Reading a nanobody interface with a Kribbella DUF4180 protein

The starting design is a nanobody of 114 residues, modelled against a DUF4180 domain-containing protein from Kribbella. Every structure and outcome here is a prediction rather than a measurement.

Target sequence: MTDQVVKYGGHVVVAVSPDGPPIKTDQDVVDLIASHYYDEVEWFALPVERLDDAFFGLSSRIAGDIVQRFVMYGHQLAIVGDISHHLADSSNLRAFVDEANRGRQVWFLPDLTTLTERLSA

Starting nanobody: DVQLQESGGGLVQAGGSLRLSCAASGSISSFAQAGWWRQAPGKEREFVARIFSVGIIFLADSVKGRFTISIDSAENTLALQMNRLKPEDTAVYYCFARNERSYWGQGTQVTVSS

In silico complex, binder last:
Amino acid sequence: MTDQVVKYGGHVVVAVSPDGPPIKTDQDVVDLIASHYYDEVEWFALPVERLDDAFFGLSSRIAGDIVQRFVMYGHQLAIVGDISHHLADSSNLRAFVDEANRGRQVWFLPDLTTLTERLSA
Amino acid sequence: DVQLQESGGGLVQAGGSLRLSCAASGSISSFAQAGWWRQAPGKEREFVARIFSVGIIFLADSVKGRFTISIDSAENTLALQMNRLKPEDTAVYYCFARNERSYWGQGTQVTVSS
Repeated sequence: MTDQVVKYGGHVVVAVSPDGPPIKTDQDVVDLIASHYYDEVEWFALPVERLDDAFFGLSSRIAGDIVQRFVMYGHQLAIVGDISHHLADSSNLRAFVDEANRGRQVWFLPDLTTLTERLSA
Repeated sequence: DVQLQESGGGLVQAGGSLRLSCAASGSISSFAQAGWWRQAPGKEREFVARIFSVGIIFLADSVKGRFTISIDSAENTLALQMNRLKPEDTAVYYCFARNERSYWGQGTQVTVSS
């Protein structure tokens, strides 16, 4: 599978392939953005398959660092997939996800369709 | 609402140079990224150059070594220096800037005669 560029409601989204190594460092984010430098990308939709469990452990700082890196490059981030088992284990993560979904920097959504619907609103 | 306005386009002979400028109604340096795209007649709009506020620059392969992108914070402009111009560089050039929303200029025509 390769990354897919989706244009919906006037928005350009990169649906990142679930196949590939985990995205976890600043360089991983830079490399991802660089691979799409010729597209007018607004949102990167990262499937949960591309994230280690450590991303969902807030004490690791991985989630905050990754989100900040996307914001610094002028991109928004959607984490796409089922994270219910992480949410069951952590009230701090539930609070983080709830707050994130009220903002516009990072969204945690079940699927790409939900992302495209929110962008249409 | 941010307004972007390009200037500096025109007619130039092959091998010549032009400098495009893009003025912003807000601070151009406050955007996470800014850049230039172009559209030739009958073709789709294509990427030319991009500069991120963190200092990283990308150029399309077709313009590497010939074009330079920069931000002049004192004049609040984004610039594209175009050297060794070729007829295939003929296009309307659009300024672009983005944080959470993308802003586009109206475009400036560059015509390179052979």

Numbering runs sequentially along each chain, not by an antibody scheme. Binder A32, F52, V54 and I56 gather around target Y73, while binder Q33 hydrogen-bonds to the Y73 backbone and to H75. Binder F47, R50 and F58 meet the target stretch from A34 to D39. Binder W37, F96, S102 and W104 lie against target E40, and binder R98 reaches target E42, G74 and Q76.

Each trial makes substitutions in the working design, the best binder so far, and is compared with it.

Problem 1. What does F52L do in CDR2?

Solution. It comes out far behind in the prediction and is dropped. The phenylalanine rests against target Y73, but with leucine no reliable complex is predicted. Leucine is also hydrophobic, so the loss suggests that this site needs the reach and flat face of a large ring.

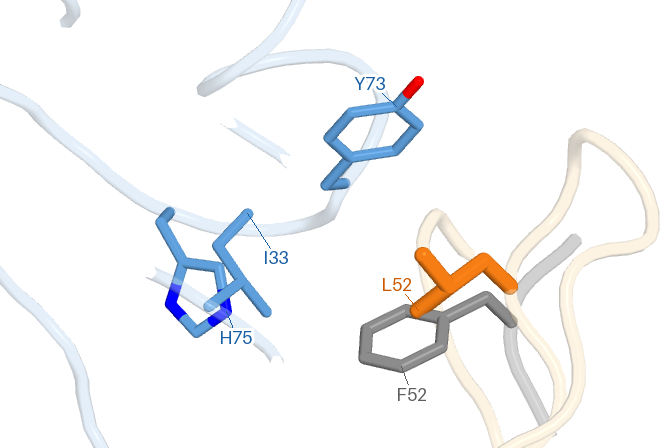
F52L near target I33, Y73 and H75, with the old side chain gray, the new one orange and target residues blue. These views use one predicted model apiece and draw its polar contacts as dashes; the discussion ignores those that don't recur across predictions.

Problem 2. How does R50K, also in CDR2, fare?

Solution. It is computed to be favorable and enters the working design. Arginine lies against target Y37 and hydrogen-bonds to the backbone of Y37 and D39. Lysine keeps the positive charge beside this acidic loop but shows only the Y37 backbone bond in this model. The contacts do not explain the gain.

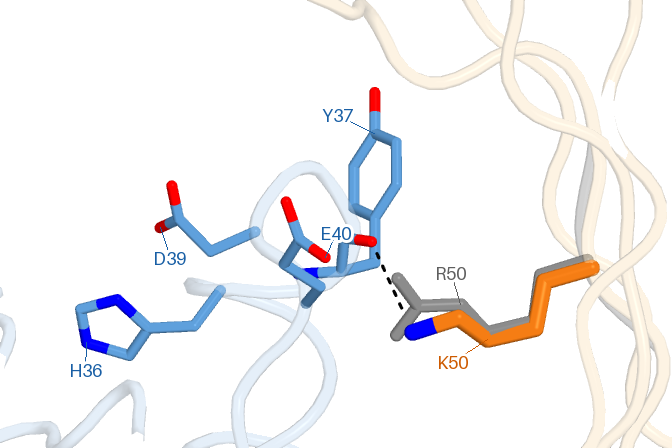
R50K near target H36, Y37, D39 and E40.

Problem 3. What follows from K50F/F52P/R101Q/S102G, spanning CDR2 and CDR3?

Solution. The set is computed to be strongly unfavorable, and the working design stands. No dependable pose emerges. The substitutions remove the lysine that bonds to the target Y37 backbone and the ring that lies against target I33 and Y73. Binder R101 and S102 only graze target R104 and E42, so the CDR2 changes are the likelier culprits, though neither is isolated.

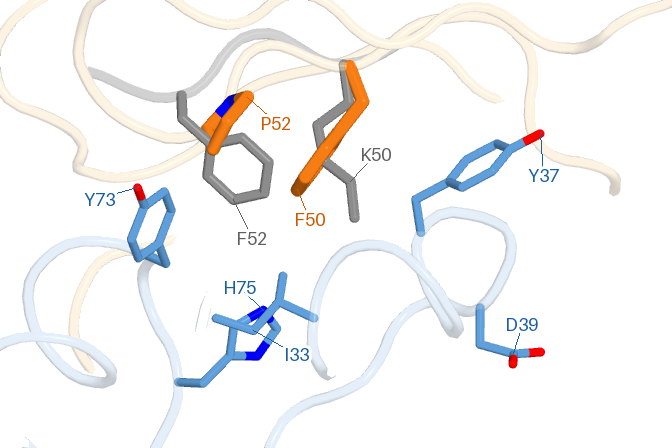
K50F and F52P laid onto the earlier design's pose, near target I33, Y37, D39, Y73 and H75.

Problem 4. What is the effect of R98T in CDR3?

Solution. The variant falls far behind in the prediction and is set aside. Arginine lies along target E42, forms a salt bridge with it, and hydrogen-bonds to Q76 and the G74 backbone. Threonine is short and neutral, and presumably cannot span these partners. The model no longer places the binder with confidence.

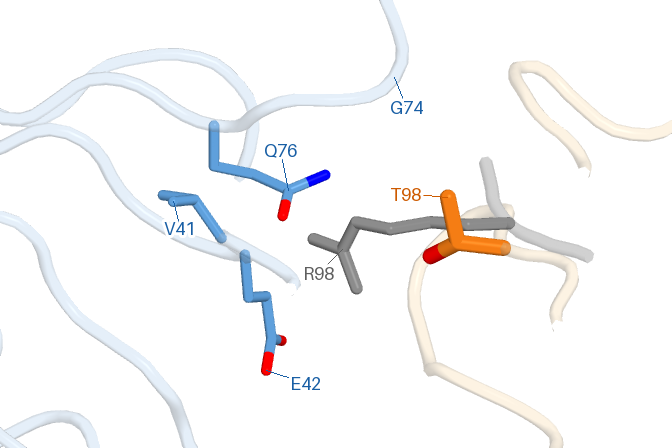
R98T near target V41, E42, G74 and Q76.

Problem 5. Where does I56P leave CDR2?

Solution. It comes out ahead in the prediction, so P56 joins K50 in the working design. Both isoleucine and proline sit against target Y73, leaving no new contact to account for the gain. Proline restricts the backbone and may steady the loop while still offering a nonpolar surface to the tyrosine.

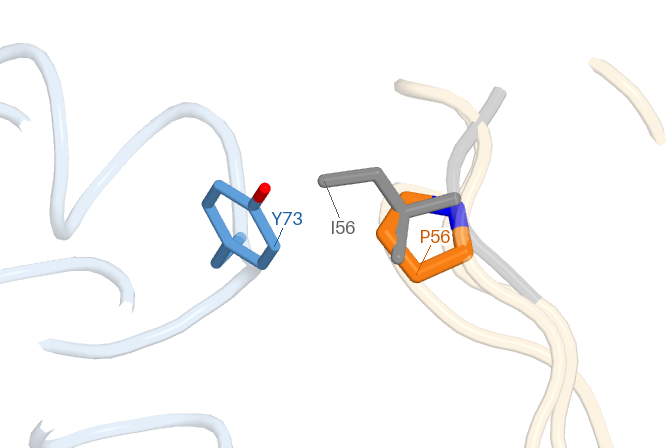
I56P near target Y73.

Problem 6. How does F52Y compare?

Solution. It comes out about level in the prediction and is not adopted. Tyrosine preserves the ring contact with target Y73 and adds a hydrogen bond to target H75. A new bond need not bring a net gain, perhaps because the polar groups give up water to form it.

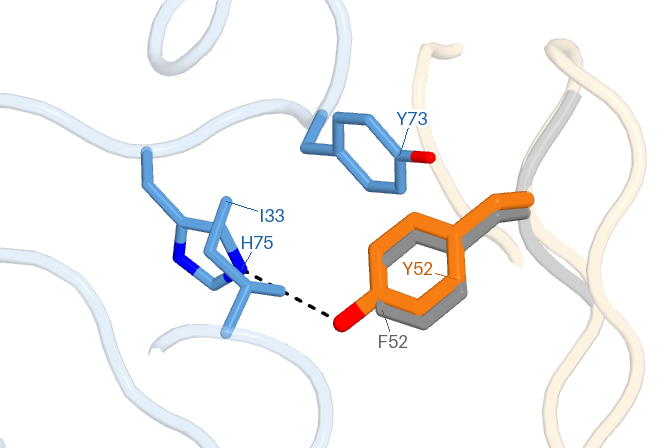
F52Y near target I33, Y73 and H75.

Problem 7. What happens with K50R/F52Y/F58Y/R101N?

Solution. The combination is computed to be favorable and becomes the working design, with P56 retained. Binder R50 bonds to the backbone of target Y37 and D39, as K50 does in the latest working model. Y52 lies against target I33 and Y73 and bonds to H75, while Y58 keeps the phenylalanine's contacts with target A34 and Y37.

Binder N101 hydrogen-bonds to target R104, whereas R101 had no stable partner and may have been repelled by the like charge. Binder Q33 also gains a bond to the target G74 backbone. The credit belongs to the set, since F52Y alone was neutral and arginine at 50 had earlier trailed lysine.

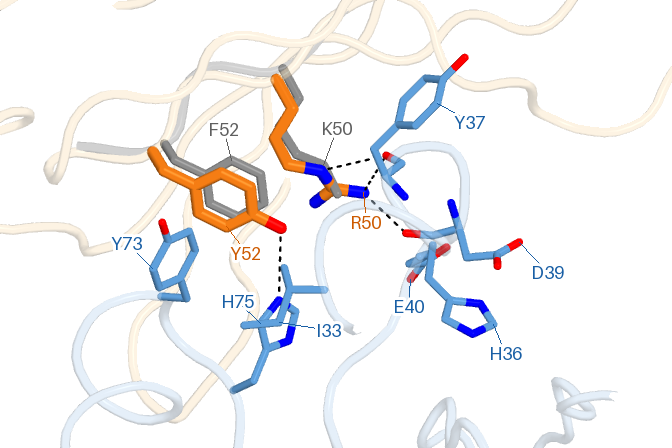
K50R and F52Y near target I33, H36, Y37, D39, E40, Y73 and H75.

Problem 8. What does S53T/P56E/Y58F/E100H do across CDR2 and CDR3?

Solution. It comes out behind in the prediction and is not kept. Binder T53 loses serine's faint touch on target M72, and F58 still covers target A34 and Y37. E56 both contacts and hydrogen-bonds to target Y73, and H100 settles against target R104. However, the bonds from binder Q33 to the target G74 backbone and from binder N101 to target R104 disappear. These losses may outweigh the gains, but no single substitution can be blamed.

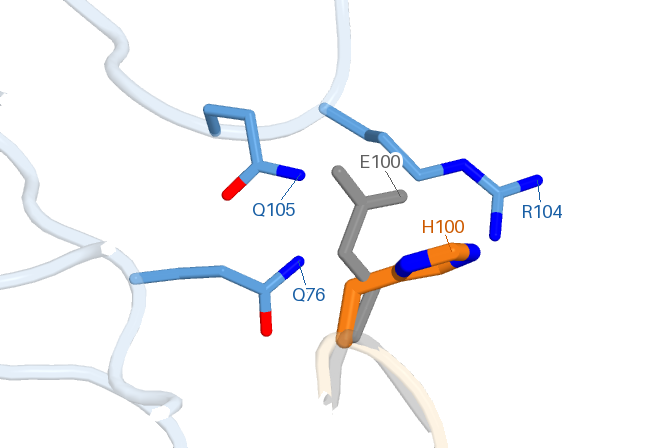
E100H near target Q76, R104 and Q105.

Problem 9. How does E100I fare in CDR3?

Solution. It is computed to be roughly neutral, leaving the working design unchanged. Glutamate only brushes target Q76, R104 and Q105, whereas isoleucine rests against R104 and Q105. Trading an acid for a hydrophobic side chain with so little effect suggests a tolerant position at the rim.

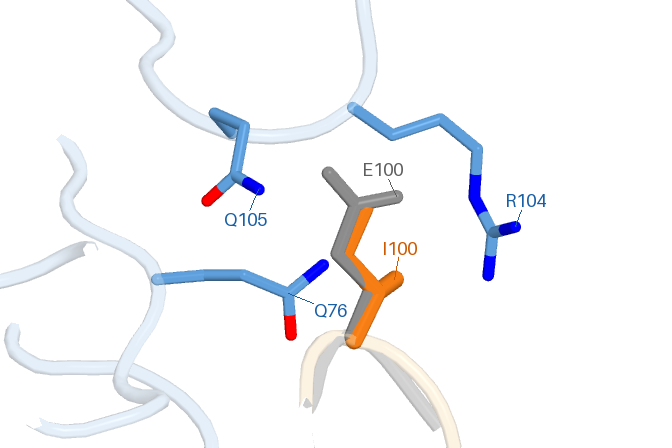
E100I near target Q76, R104 and Q105.

Problem 10. What comes of S53K in CDR2?

Solution. The prediction puts it about even with the working design, which keeps its serine. That serine hardly reaches target M72, and lysine finds no lasting partner. The longer, charged side chain probably extends into solvent.

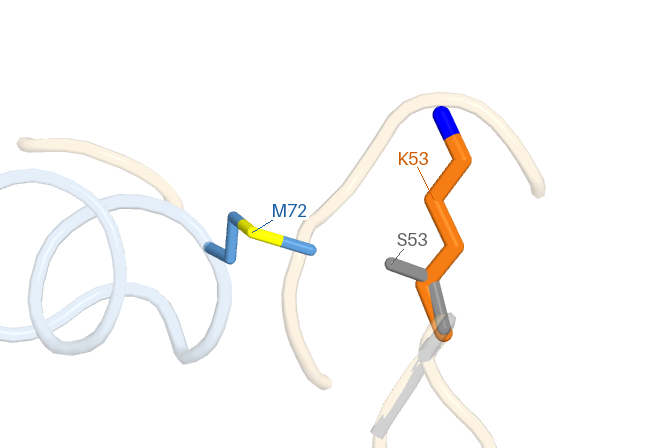
S53K near target M72.

Problem 11. What does A32I do in CDR1?

Solution. It is computed to be strongly unfavorable and is discarded. Alanine touches target Y73, and isoleucine reaches G74 as well. But neighboring binder Q33 loses its bonds to target H75 and the G74 backbone. Farther off, the working design's salt bridge from binder R45 to target E40 breaks, while binder F96 comes against E40. The branched side chain seems to crowd a close fit and shift the binder.

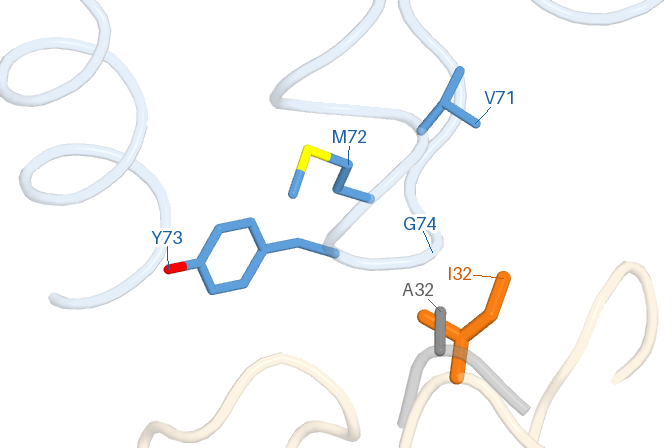
A32I near target V71, M72, Y73 and G74.

Problem 12. How does R98N compare in CDR3?

Solution. It ends up far behind in the prediction, so R98 stays. No trustworthy pose is found. Asparagine can donate hydrogen bonds, but it lacks the charge to pair with target E42 and probably the length to reach G74 and Q76 too. Together with threonine, it suggests that polarity alone is insufficient here.

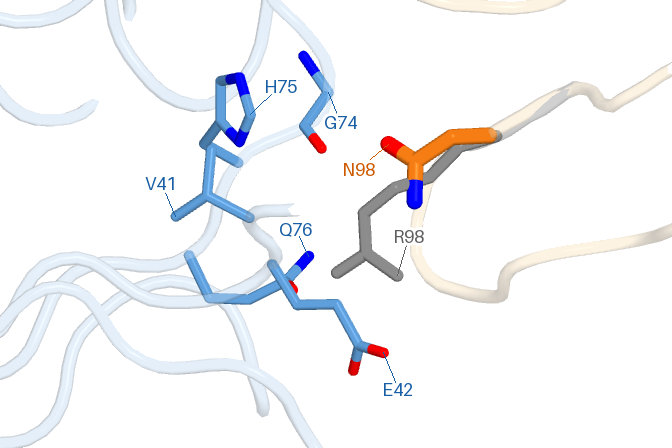
R98N laid onto the earlier design's pose, near target V41, E42, G74, H75 and Q76.

Problem 13. What is the result of Y52F/V54T/P56N/Y58F, all in CDR2?

Solution. This set is computed to be highly unfavorable and is not carried forward. The binder's placement becomes uncertain. Binder V54 had covered target M72 and Y73, and P56 had covered Y73. Both become polar, while position 52 loses the hydroxyl that bonds to target H75. Phenylalanines at 52 and 58 were accommodated earlier, which casts suspicion on the polar pair without proving it.

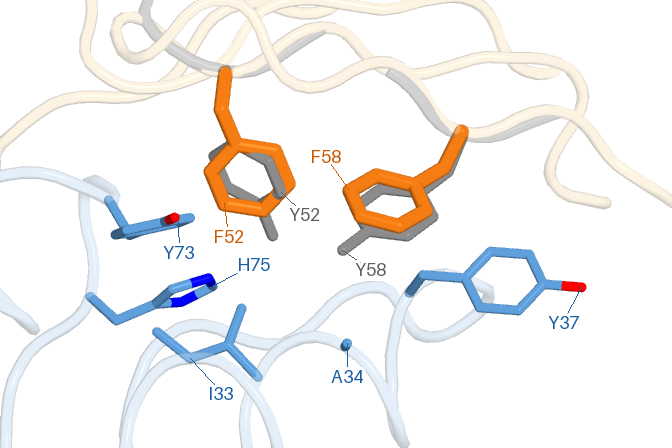
Y52F and Y58F laid onto the earlier design's pose, near target I33, A34, Y37, Y73 and H75.

Problem 14. Where does Y52F/P56L/Y58F/N101R land?

Solution. It lands far behind in the prediction and is dropped. The rings at 52 and 58 keep their packing, but the bonds from binder 52 to target H75, from 101 to target R104 and from Q33 to the target G74 backbone all vanish. Binder L56 leaves target Y73 and only skims V30. This is the starting sequence except for leucine at 56, so the result is consistent with undoing the accumulated gains.

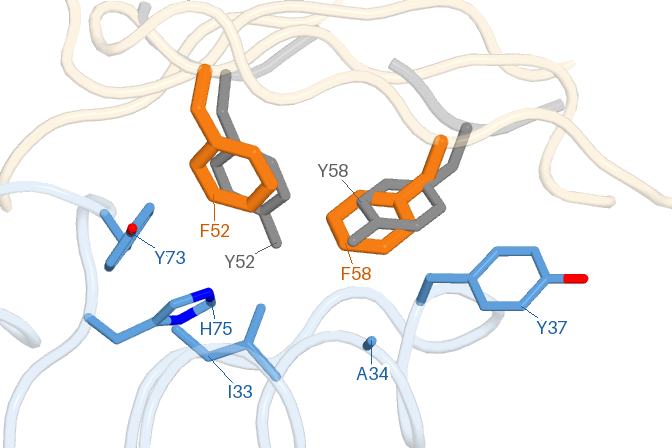
Y52F and Y58F near target I33, A34, Y37, Y73 and H75.

Problem 15. What does R50I do in CDR2?

Solution. It is computed to be unfavorable, and R50 remains. Isoleucine cannot replace arginine's bonds to the backbone of target Y37 and D39, and makes no steady contact. Binder Y52 also loses its bond to target H75, although the binder E100 backbone gains one to target Q76. Position 50 appears to want a long, positive hydrogen-bond donor, as both arginine and lysine are.

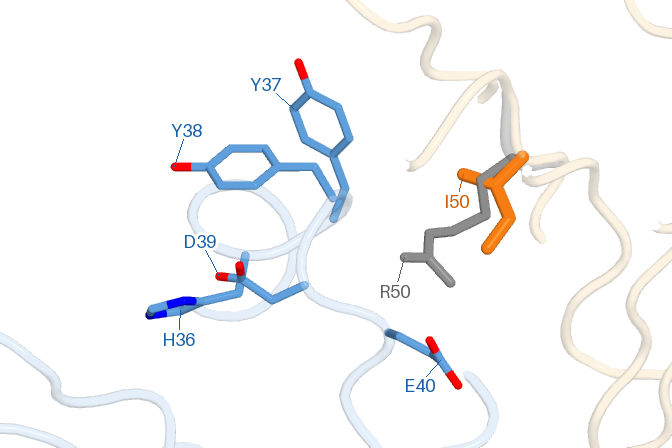
R50I near target H36, Y37, Y38, D39 and E40.

Problem 16. How does Y52H fare?

Solution. It comes out far behind in the prediction and is not adopted. Histidine still touches target Y73 and bonds to its backbone, but gives up target I33 and H75. Binder A32 leaves target Y73, Q33 loses target H75, and R50 loses the target D39 backbone. New contacts from binder R50 to target Y37 and binder D61 to target Y38 do not compensate. A smaller, more polar ring apparently cannot fill the space that phenylalanine or tyrosine does.

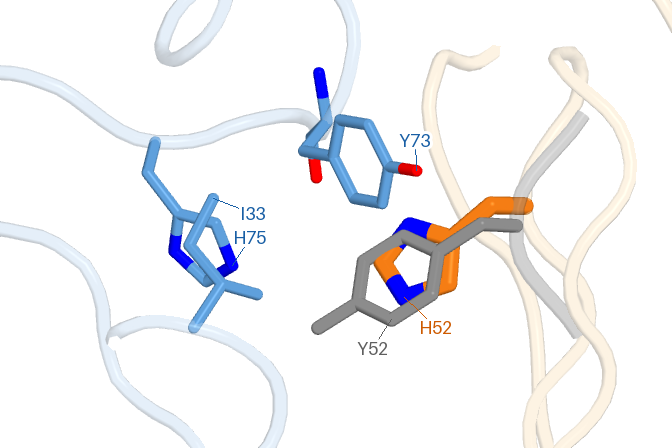
Y52H near target I33, Y73 and H75.

Problem 17. What is the effect of P56F?

Solution. The substitution is computed to be unfavorable, so proline is retained. Phenylalanine keeps the contact with target Y73 and adds target V30, while the binder E100 backbone gains a bond to target Q76. These contacts do not explain the setback. As with isoleucine, the difference may lie in proline's hold on the loop shape.

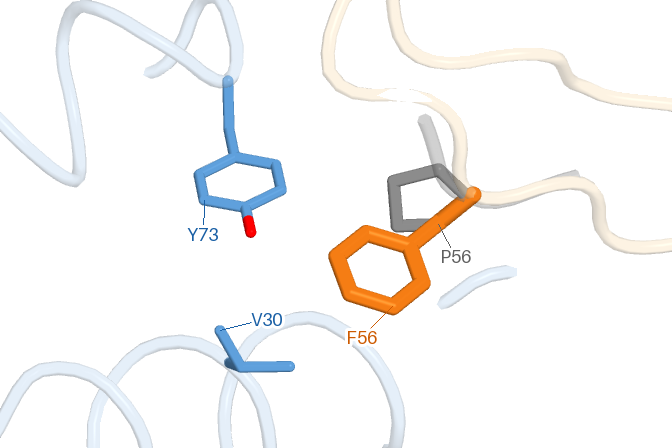
P56F near target V30 and Y73.

Problem 18. What happens with S102P in CDR3?

Solution. It finishes far behind in the prediction and is left out. Serine only grazes target E42, and proline only grazes E40. Elsewhere, binder Q33 loses the target G74 backbone, N101 loses target R104, and R45 loses its salt bridge to target E40, though binder F96 now meets E40. Proline probably bends CDR3 out of shape, showing how a residue with little direct contact can still matter.

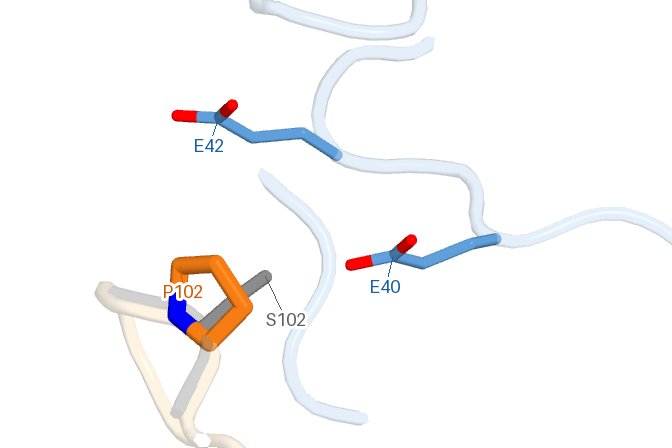
S102P near target E40 and E42.

The best design overall is the one from trial 7, which comes out far ahead of the start in the prediction and has a confidently modelled interface. It differs from the start by F52Y/I56P/F58Y/R101N, position 50 having returned to arginine.

Final nanobody: DVQLQESGGGLVQAGGSLRLSCAASGSISSFAQAGWWRQAPGKEREFVARIYSVGPIYLADSVKGRFTISIDSAENTLALQMNRLKPEDTAVYYCFARNENSYWGQGTQVTVSS

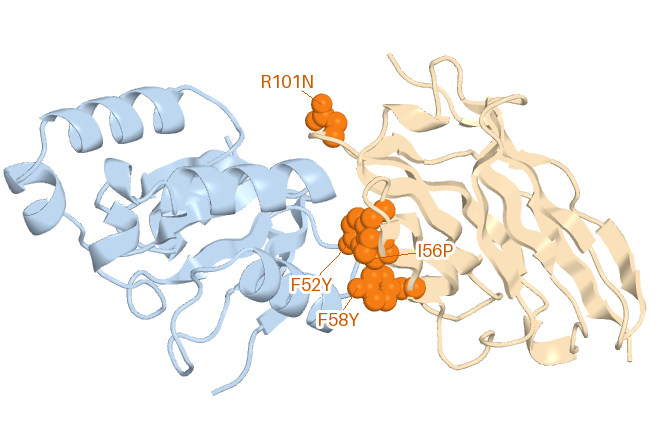
The whole final complex, with the target pale blue, the binder pale orange and side chains that differ from the start as orange spheres.

For this target, the predictions favor a close fit around its Y73: a small residue at binder 32, phenylalanine or tyrosine at 52, and proline at 56, with V54 alongside and Q33 bonding to the target loop from Y73 to H75. They favor positive side chains facing the target's acidic stretch, with arginine at binder 98 for E42 and arginine or lysine at 50 for the Y37 and D39 backbone. Binder R45, W37 and W104 meet target E40, and aromatic F47 and Y58 cover target Y37, though none is tested alone. Tyrosines at 52 and 58 and asparagine at 101 are supported as part of a combination.

Binder positions 53 and 100 appear tolerant. The predictions disfavor added bulk at 32, smaller side chains at 52, short neutral ones at 98, isoleucine at 50, phenylalanine at 56 and proline at 102. An extra contact is no assurance of a computed gain, especially when it disturbs the surrounding hydrogen bonds.